The nanobody in this design run covered a patch built from two helices and nearby loops on a VOC domain-containing protein from Chloroflexota. The patch was largely hydrophobic, with exposed backbone along one stretch and acidic side chains at its edges.

Target sequence: MTDTAGLPRSAGAPEQLRRTVPLLQVNSISETLAYYVDALGFSVDFCWPSEGPAKWAMVSRAQVSFMFTIDLGTSSSRFIAEKGNGVVLYVMIDDVKALYSELVGRGAIIVQDVHEFGGREQFSVADVNGYVIAFSQEFR

Starting nanobody: QVQLQESGGGLVQPGGSLRLSCAASGSIGIIKAMGWYRQPPGKQREWVATITDGGTTKYADSVKGRFAISRDNAKNTVYLQMNDLKPEDTAVYYCNALVGSKVSWGQGTQVTVSS

Computed backbone of the complex, before any changes:
């Protein structure tokens, strides 16, 4: 029960923000999906178009999702020479060492070992495109 | 399709050095990354070092300053120079490679650091 005696809820409209889902530009949807499934343990939720080479896809594992899109080649200015520059994707998790052991066993590309920062354990991997994903202990 | 062959393991005294090699062969496309992992006796496999196609290197904290990963692209071979070896470095060392979307593993080579 989030409502306790004498503690009012916020005035105004209910909170509407739910989550963020990164949309990552990738060179190959099929290679990206295979890596996320095999090396990171994700499942493919959707692909578009449904037949032929996918141009967009979505993967998830538990409540964590990523979307991927190819550069459709419709604009000469959309080539990304260095993916994820200035961005590290943080995924909050419960048991850092357990996930680390799983992903090492799957052959994920580790780029930072398990370490403590700010009282929380975390580690990071690179995906098949060079995006860096950090897995960090959920703040409690 | 890619086969990985490790070599260079053996018995070494504490403070000694070894150089491991991992040669990739078979139907090789672009090797996007190669890495070294190790499994100490009775423990789970752990990461040691990574080298990417662009030459970026990363190391586990436990080996920084003692181990060096390098790559010979012409030979599709990765090396792990291990210096100042300690008993806790005793493990089976595995290499892996990411080619396309597939990760391949080698069979492992034993490194034993013991007086």
């Amino acid at each position: 029960m989030t409502d306790t005696a004498g503690l009012p809820r916020s005035a105004g409209a209910p909170e509407q923000l739910r989550r963020t889902v990164p949309l990552l530009q990738v060179n190959s949807i099929s290679e990206t999906l295979a890596y996320y499934v095999d090396a990171l343990g994700f499942s493919v939720d959707f692909c578009w178009p449904s037949e032929g080479p996918a141009k967009w896809a979505m993967v998830s594992r538990a409540q964590v999702s990523f979307m991927f899109t190819i550069d459709l080649g419709t604009s000469s200015s959309r080539f990304i020479a260095e993916k994820g520059n200035g961005v590290v994707l943080y995924v909050m998790i419960d048991d850092v060492k357990a996930l680390y052991s799983e992903l090492v066993g799957r052959g994920a590309i580790i780029v930072q070992d398990v370490h403590e920062f700010g009282g929380r354990e975390q580690f990071s991997v690179a995906d098949v495109n060079g995006y860096v994903i950090a897995f960090s202990q959920e703040f409690r | 399709q890619v086969q990985l062959q490790e070599s260079g393991g053996g018995l070494v005294q504490p403070g000694g050095s070894l150089r491991l090699s991992c040669a990739a062969s078979g139907s090789i496309g672009i090797i996007k990354a190669m890495g070294w992992y190790r499994q100490p006796p009775g423990k789970q496999r752990e990461w040691v070092a990574t080298i990417t196609d662009g030459g970026t290197t990363k190391y586990a904290d436990s080996v920084k300053g003692r181990f060096a990963i390098s790559r010979d692209n012409a030979k599709n071979t990765v090396y792990l120079q291990m210096n100042d070896l300690k008993p806790e470095d005793t493990a089976v060392y595995y290499c892996n490679a990411l080619v396309g979307s597939k990760v391949s593993w080698g069979q492992g080579t034993q490194v034993t650091v013991s007086s």

Residues are numbered sequentially along each chain, not by an antibody scheme. In the starting model, the nanobody's CDR3 reached the target helix carrying Glu31, Ala34 and Tyr35, while its framework lay against the target's Val104 and the stretch from Gly107 to Asp113.

All structures were computed, and each edit's effect was inferred from a prediction of the interface rather than measured. Each trial edited the baseline, the best design up to that point.

## Trial 1: S101R

The S101R variant was one to drop, predicted to bind far worse. The binder's Ser101, in CDR3, had rested against the target's Glu31 and Ala34. Arginine might have paired with that glutamate, but no reliable complex emerged, perhaps because the long side chain had too little room.

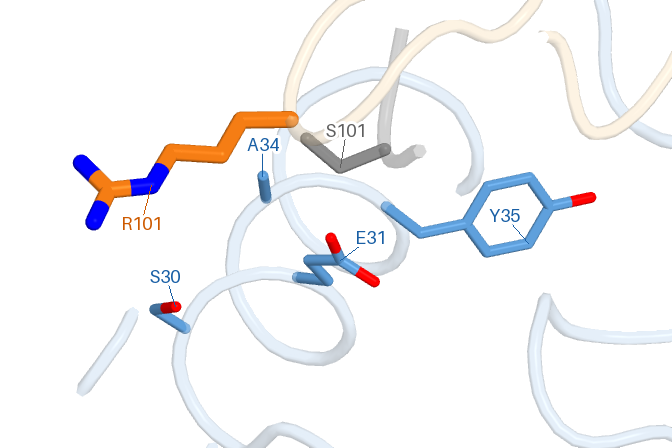
S101R beside the target's Glu31, Ala34 and Tyr35, with the old side chain gray, the new one orange and target residues blue. These views use one predicted model apiece and draw its polar contacts as dashes; some don't hold up in repeat predictions, and the text doesn't count them.

## Trial 2: G100N and S101N

With G100N and S101N together, the predicted grip on the target loosened. In CDR3, Gly100 had grazed the target's Glu31 and Val128, whereas Asn100 made no consistent contact. Asn101 kept the target's Glu31 but lost Ala34. This trial could not separate the two effects.

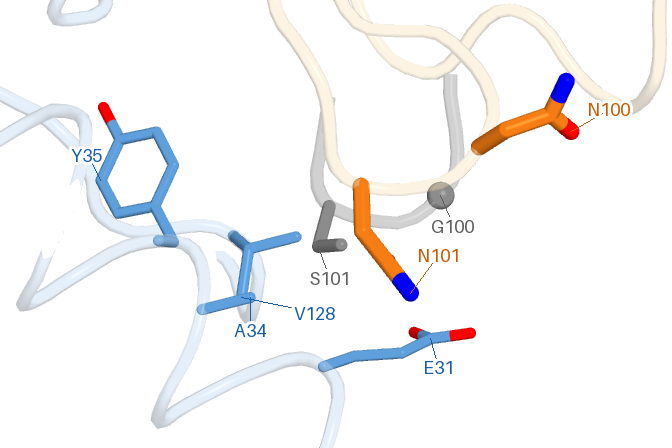
G100N and S101N with the target's Glu31, Ala34, Tyr35 and Val128.

## Trial 3: A33Y and V103H

Here A33Y and V103H lowered predicted binding. In CDR1, Tyr33 kept alanine's contact with the target's Ile109, reached Val128 and hydrogen-bonded to the backbone of Asp127. In CDR3, His103 traded valine's contact with the target's Gly107 for Tyr35. The binder's Ala60 also left the target's Asp113, so the new contacts may have come at the price of a shifted fit.

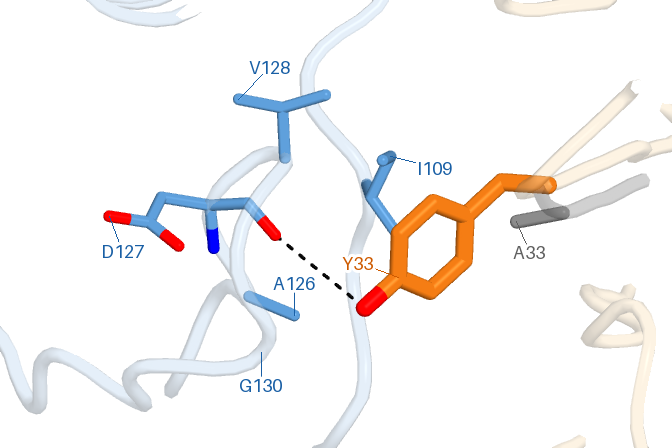
A33Y with the target's Ile109, Asp127 and Val128.

## Trial 4: K32M and G100N

Against the target, the form with K32M and G100N was predicted to perform far worse than the baseline, and its placement became uncertain. Lys32, in CDR1, had formed a salt bridge with the target's Glu31 and leaned on Val128. Methionine cannot supply that charge, a possible cost, though the accompanying CDR3 edit left the cause open.

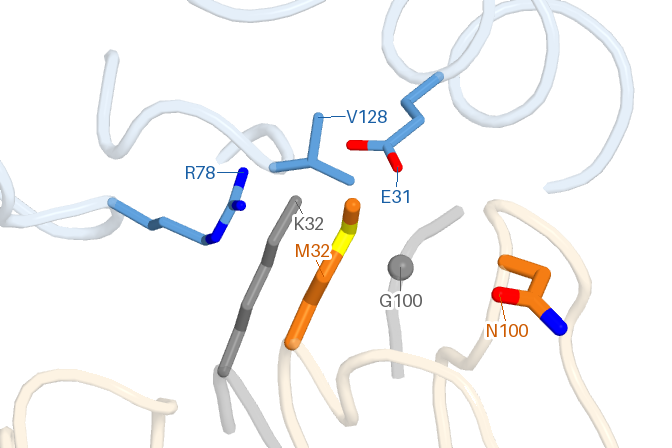
K32M and G100N with the target's Glu31, Arg78 and Val128.

## Trial 5: A33R

A33R was a variant to discard, with far weaker predicted binding and no dependable docking. The binder's small Ala33 had sat against the target's Ile109, a hydrophobic spot that probably offered little to a long, charged side chain.

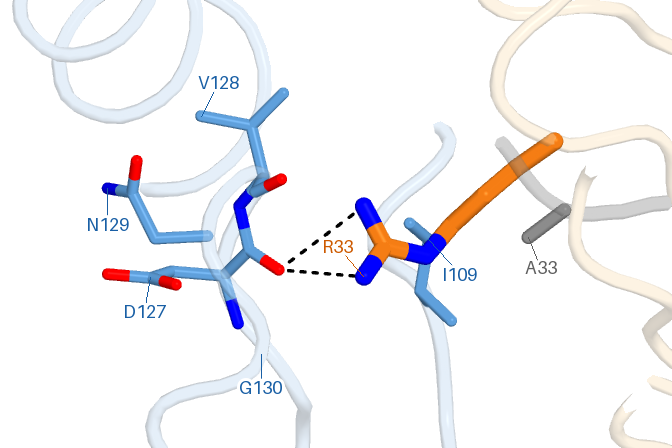
A33R with the target's Ile109, Asp127 and Val128.

## Trial 6: S101E

The modelled grip of the S101E variant loosened sharply, leaving no convincing arrangement of the two proteins. Glutamate replaced a serine that had touched the target's Glu31 and Ala34, so repulsion was conceivable. But arginine had fared badly too, making size the simpler explanation.

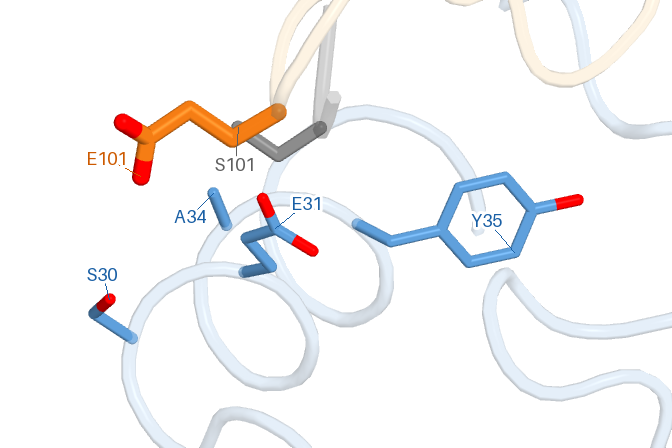
S101E with the target's Glu31, Ala34 and Tyr35.

## Trial 7: V103I

Here V103I raised predicted binding, and the variant became the baseline. Ile103, in CDR3, kept valine's contact with the target's Gly107 and also reached Ala39. Isoleucine adds one carbon while keeping the branch next to the backbone, which plausibly filled a little space without disturbing the fit.

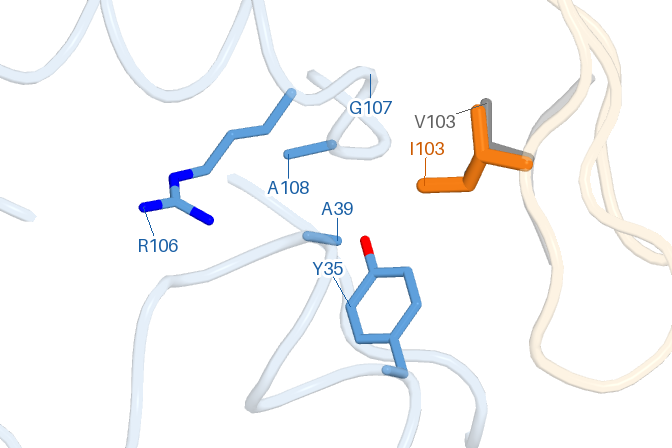
V103I with the target's Tyr35, Ala39 and Gly107.

## Trial 8: A33L and D53W

The form carrying A33L and D53W was predicted to perform far worse than the baseline, with no trustworthy binding position. The binder's Ala33 had met the target's Ile109, while Asp53, in CDR2, had only brushed Phe79. Both replacements were larger and more hydrophobic, and either could have crowded the interface.

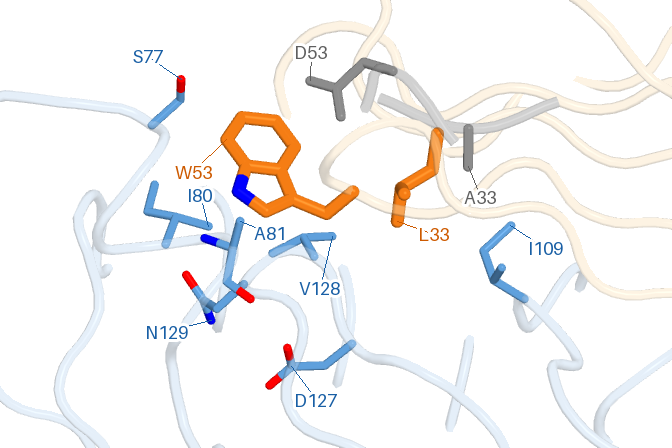
A33L and D53W with the target's Ser77, Ile80, Ile109 and Val128.

## Trial 9: T50W

The T50W variant was dropped, as it was expected to bind far worse. Thr50, in CDR2, had hydrogen-bonded to the backbone of the target's Ile110. Tryptophan put a large double ring in place of that small hydroxyl-bearing side chain, probably preventing the close approach, and the complex could no longer be modelled with confidence.

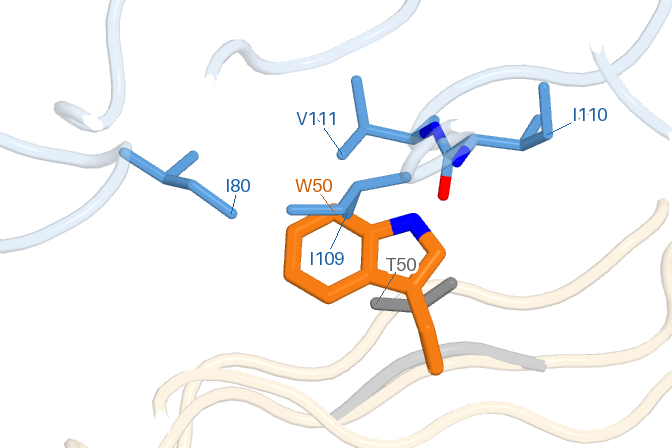
T50W laid onto the earlier design's pose, with the target's Ile109, Ile110 and Val111.

## Trial 10: L98F

With L98F, the computed grip loosened greatly and the docking became unreliable. Leu98, in CDR3, had nestled among the target's Tyr35, Ile109 and Val128. Phenylalanine is also hydrophobic, so the likely problem was the shape of its wider, rigid ring.

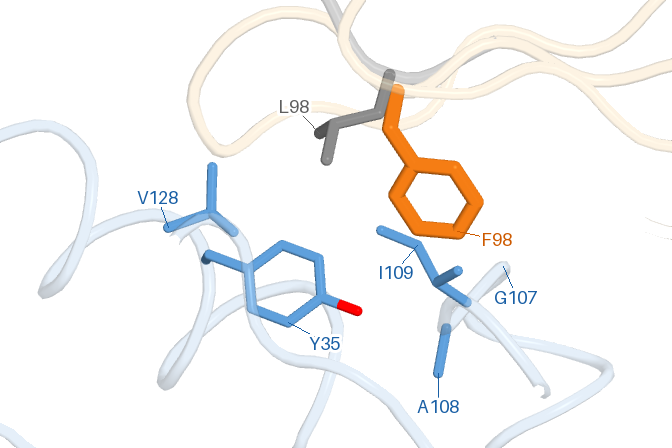
L98F laid onto the earlier design's pose, with the target's Tyr35, Ile109 and Val128.

## Trial 11: K58E and I103L

Here K58E and I103L lowered predicted binding. Glu58, in CDR2, still touched the target's Val111, while Leu103 kept Ala39 but lost Gly107.

The framework contacts changed too. The binder's Arg45 left the target's Val104, and its Trp47 lost both Val111 and a backbone hydrogen bond to Tyr100. The binder's Asp61 gained a backbone hydrogen bond to the target's Asp113, bringing two negative charges close. Neither edit could be blamed alone.

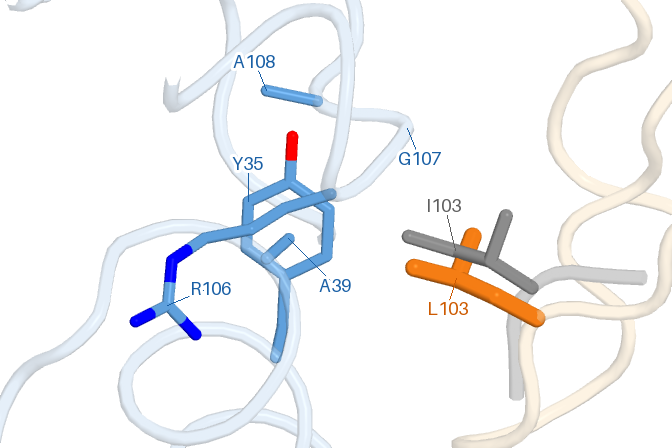
I103L with the target's Tyr35, Ala39 and Gly107.

## Trial 12: M34Y and K58N

The form with M34Y and K58N was predicted to outperform the baseline, and both edits were carried forward. Neither methionine nor tyrosine at CDR1 position 34 touched the target consistently, and Asn58 met the target's Val111 as lysine had. The binder's Asp61 gained its backbone hydrogen bond to the target's Asp113, again with like charges close. Since that had also happened in the weaker trial 11 design, the contacts did not explain the gain.

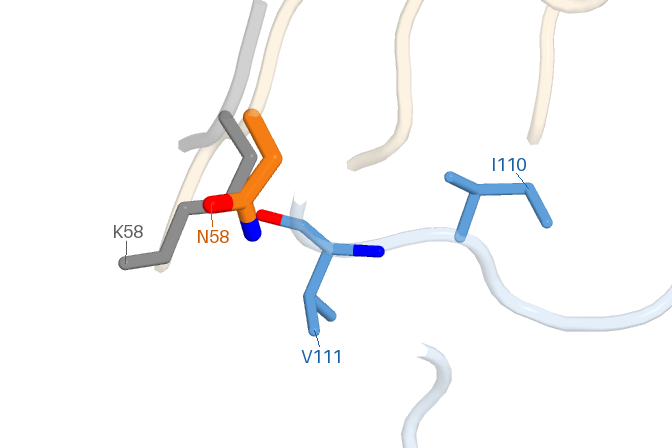
K58N with the target's Ile110 and Val111.

## Trial 13: G100N

The G100N variant brought no real gain or loss in predicted binding, so glycine stayed. The binder's faint contacts with the target's Glu31 and Val128 faded with asparagine, apparently at little cost. This pointed toward S101N and K32M as the harmful edits in trials 2 and 4, although the baseline had since changed.

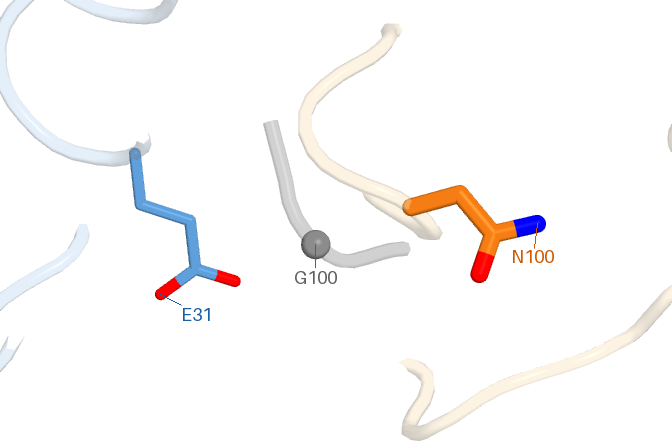
G100N with the target's Glu31.

## Trial 14: K32W

The predicted grip of the K32W variant loosened drastically, and no credible complex was found. Tryptophan removed the binder's salt bridge to the target's Glu31 and brought bulk where lysine had touched Val128. As with methionine, a hydrophobic replacement may have suited this acidic edge poorly.

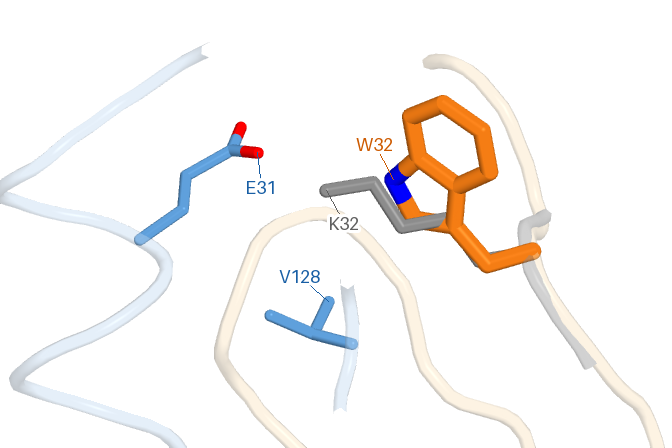
K32W laid onto the earlier design's pose, with the target's Glu31 and Val128.

## Trial 15: L98T

Here L98T lowered predicted binding steeply and left the binder without a well-defined position. In this baseline, its Leu98 lay against the target's Tyr35 and Val128, which the shorter, more polar threonine probably could not cover. Alongside L98F, this suggested a narrow tolerance for size and shape.

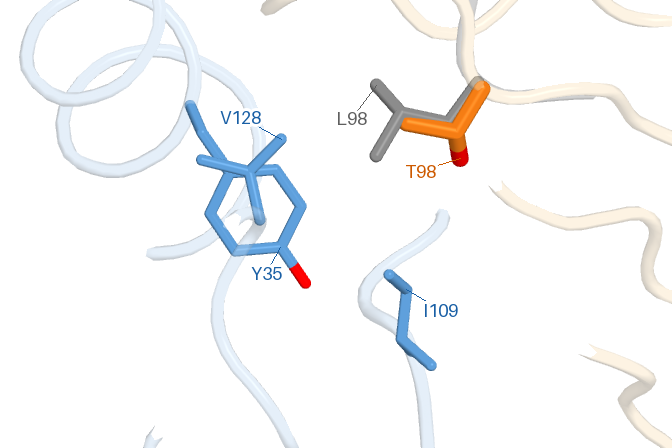
L98T laid onto the earlier design's pose, with the target's Tyr35, Ile109 and Val128.

## Trial 16: T52Y

Against the target, the T52Y form was computed to perform far worse than the baseline. Thr52, in CDR2, had made no steady contact, yet tyrosine there left the whole docking in doubt. No lost contact at that position explained this, though the ring may have crowded the target or reshaped the loop.

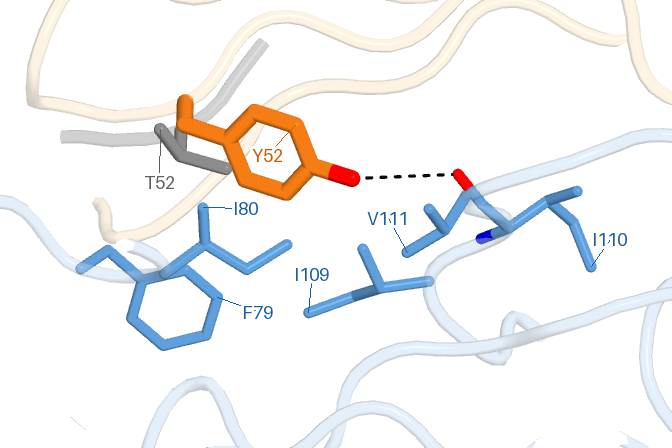
T52Y with the target's Phe79, Ile80 and Ile109.

## Trial 17: S101F

S101F was another variant to drop, predicted to bind far worse. The binder's Ser101 by now touched only the target's Glu31, and Phe101 reached both Glu31 and Ala34. The added contact did not account for the result, but the ring may have held CDR3 away from the helix.

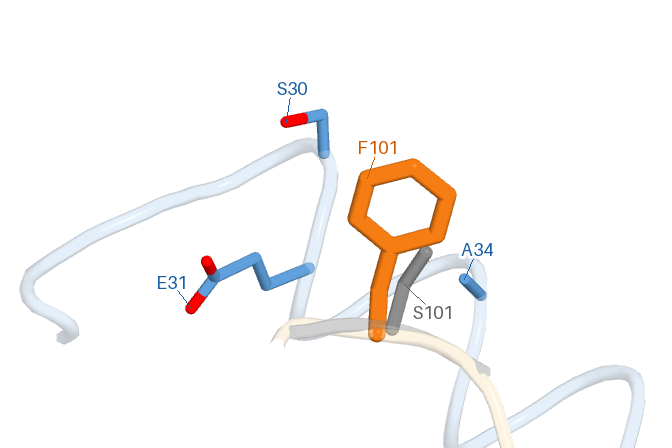
S101F with the target's Ser30, Glu31 and Ala34.

## Trial 18: S101G

The predicted grip of the S101G variant tightened, and the edit was kept. Serine's contact with the target's Glu31 gave way to a backbone-to-backbone hydrogen bond between Gly101 and the target's Tyr35. Having no side chain probably let CDR3 settle closer, consistent with the losses seen whenever this position grew.

The gain came even though the binder's Lys32 lost the target's Glu31 and Val128, and its Gln44 lost a hydrogen bond to the target's Ser101. The Lys32 salt bridge was therefore dispensable in this model.

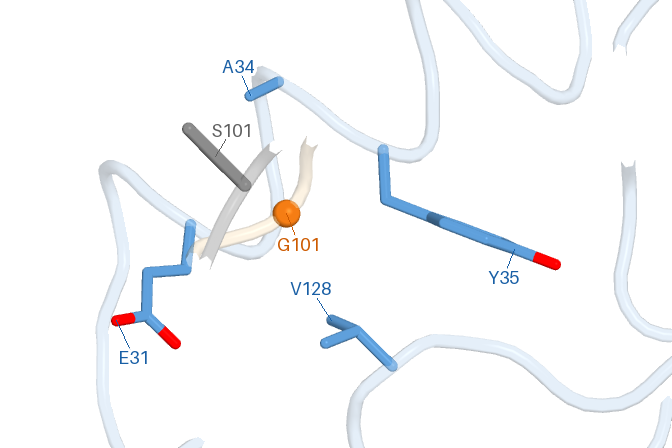
S101G with the target's Glu31, Ala34, Tyr35 and Val128.

## What this target wants from a binder

The best design carried M34Y, K58N, S101G and V103I. It was predicted to bind far better than the starting nanobody, with a confidently modelled interface.

Final nanobody: QVQLQESGGGLVQPGGSLRLSCAASGSIGIIKAYGWYRQPPGKQREWVATITDGGTTNYADSVKGRFAISRDNAKNTVYLQMNDLKPEDTAVYYCNALVGGKISWGQGTQVTVSS

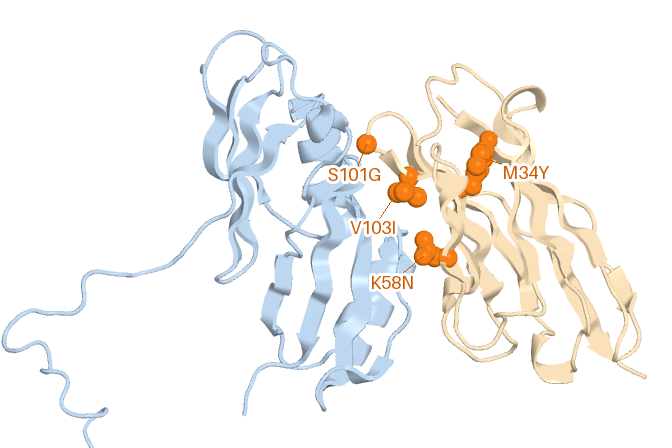
The whole final complex, with the target pale blue, the binder pale orange and side chains that differ from the start as orange spheres.

In CDR3, the predictions favored leucine at 98 against the target's Tyr35, Ile109 and Val128, glycine at 101 for a backbone bond to Tyr35, and isoleucine at 103 against Gly107. The binder's Lys102, never edited, also formed a salt bridge with the target's Asp38.

Along the target's exposed backbone, they favored keeping small side chains: the binder's Ala33 against Ile109, and its Thr50 hydrogen-bonded to Ile110. Tyr34 and Asn58 helped as a pair, with only the latter touching the target, at Val111. The framework aromatics went untested but carried much of the modelled interface, with Tyr37 at the target's Val104 and Ala108, Trp47 at Val104, Ile110 and Asp113, and Trp105 at Gly107.

The predictions argued against larger side chains at binder positions 33, 50, 52 and 101, against phenylalanine or threonine at 98, and against hydrophobic replacements for Lys32. Overall, they favored a close fit over added bulk, even when that bulk made new contacts.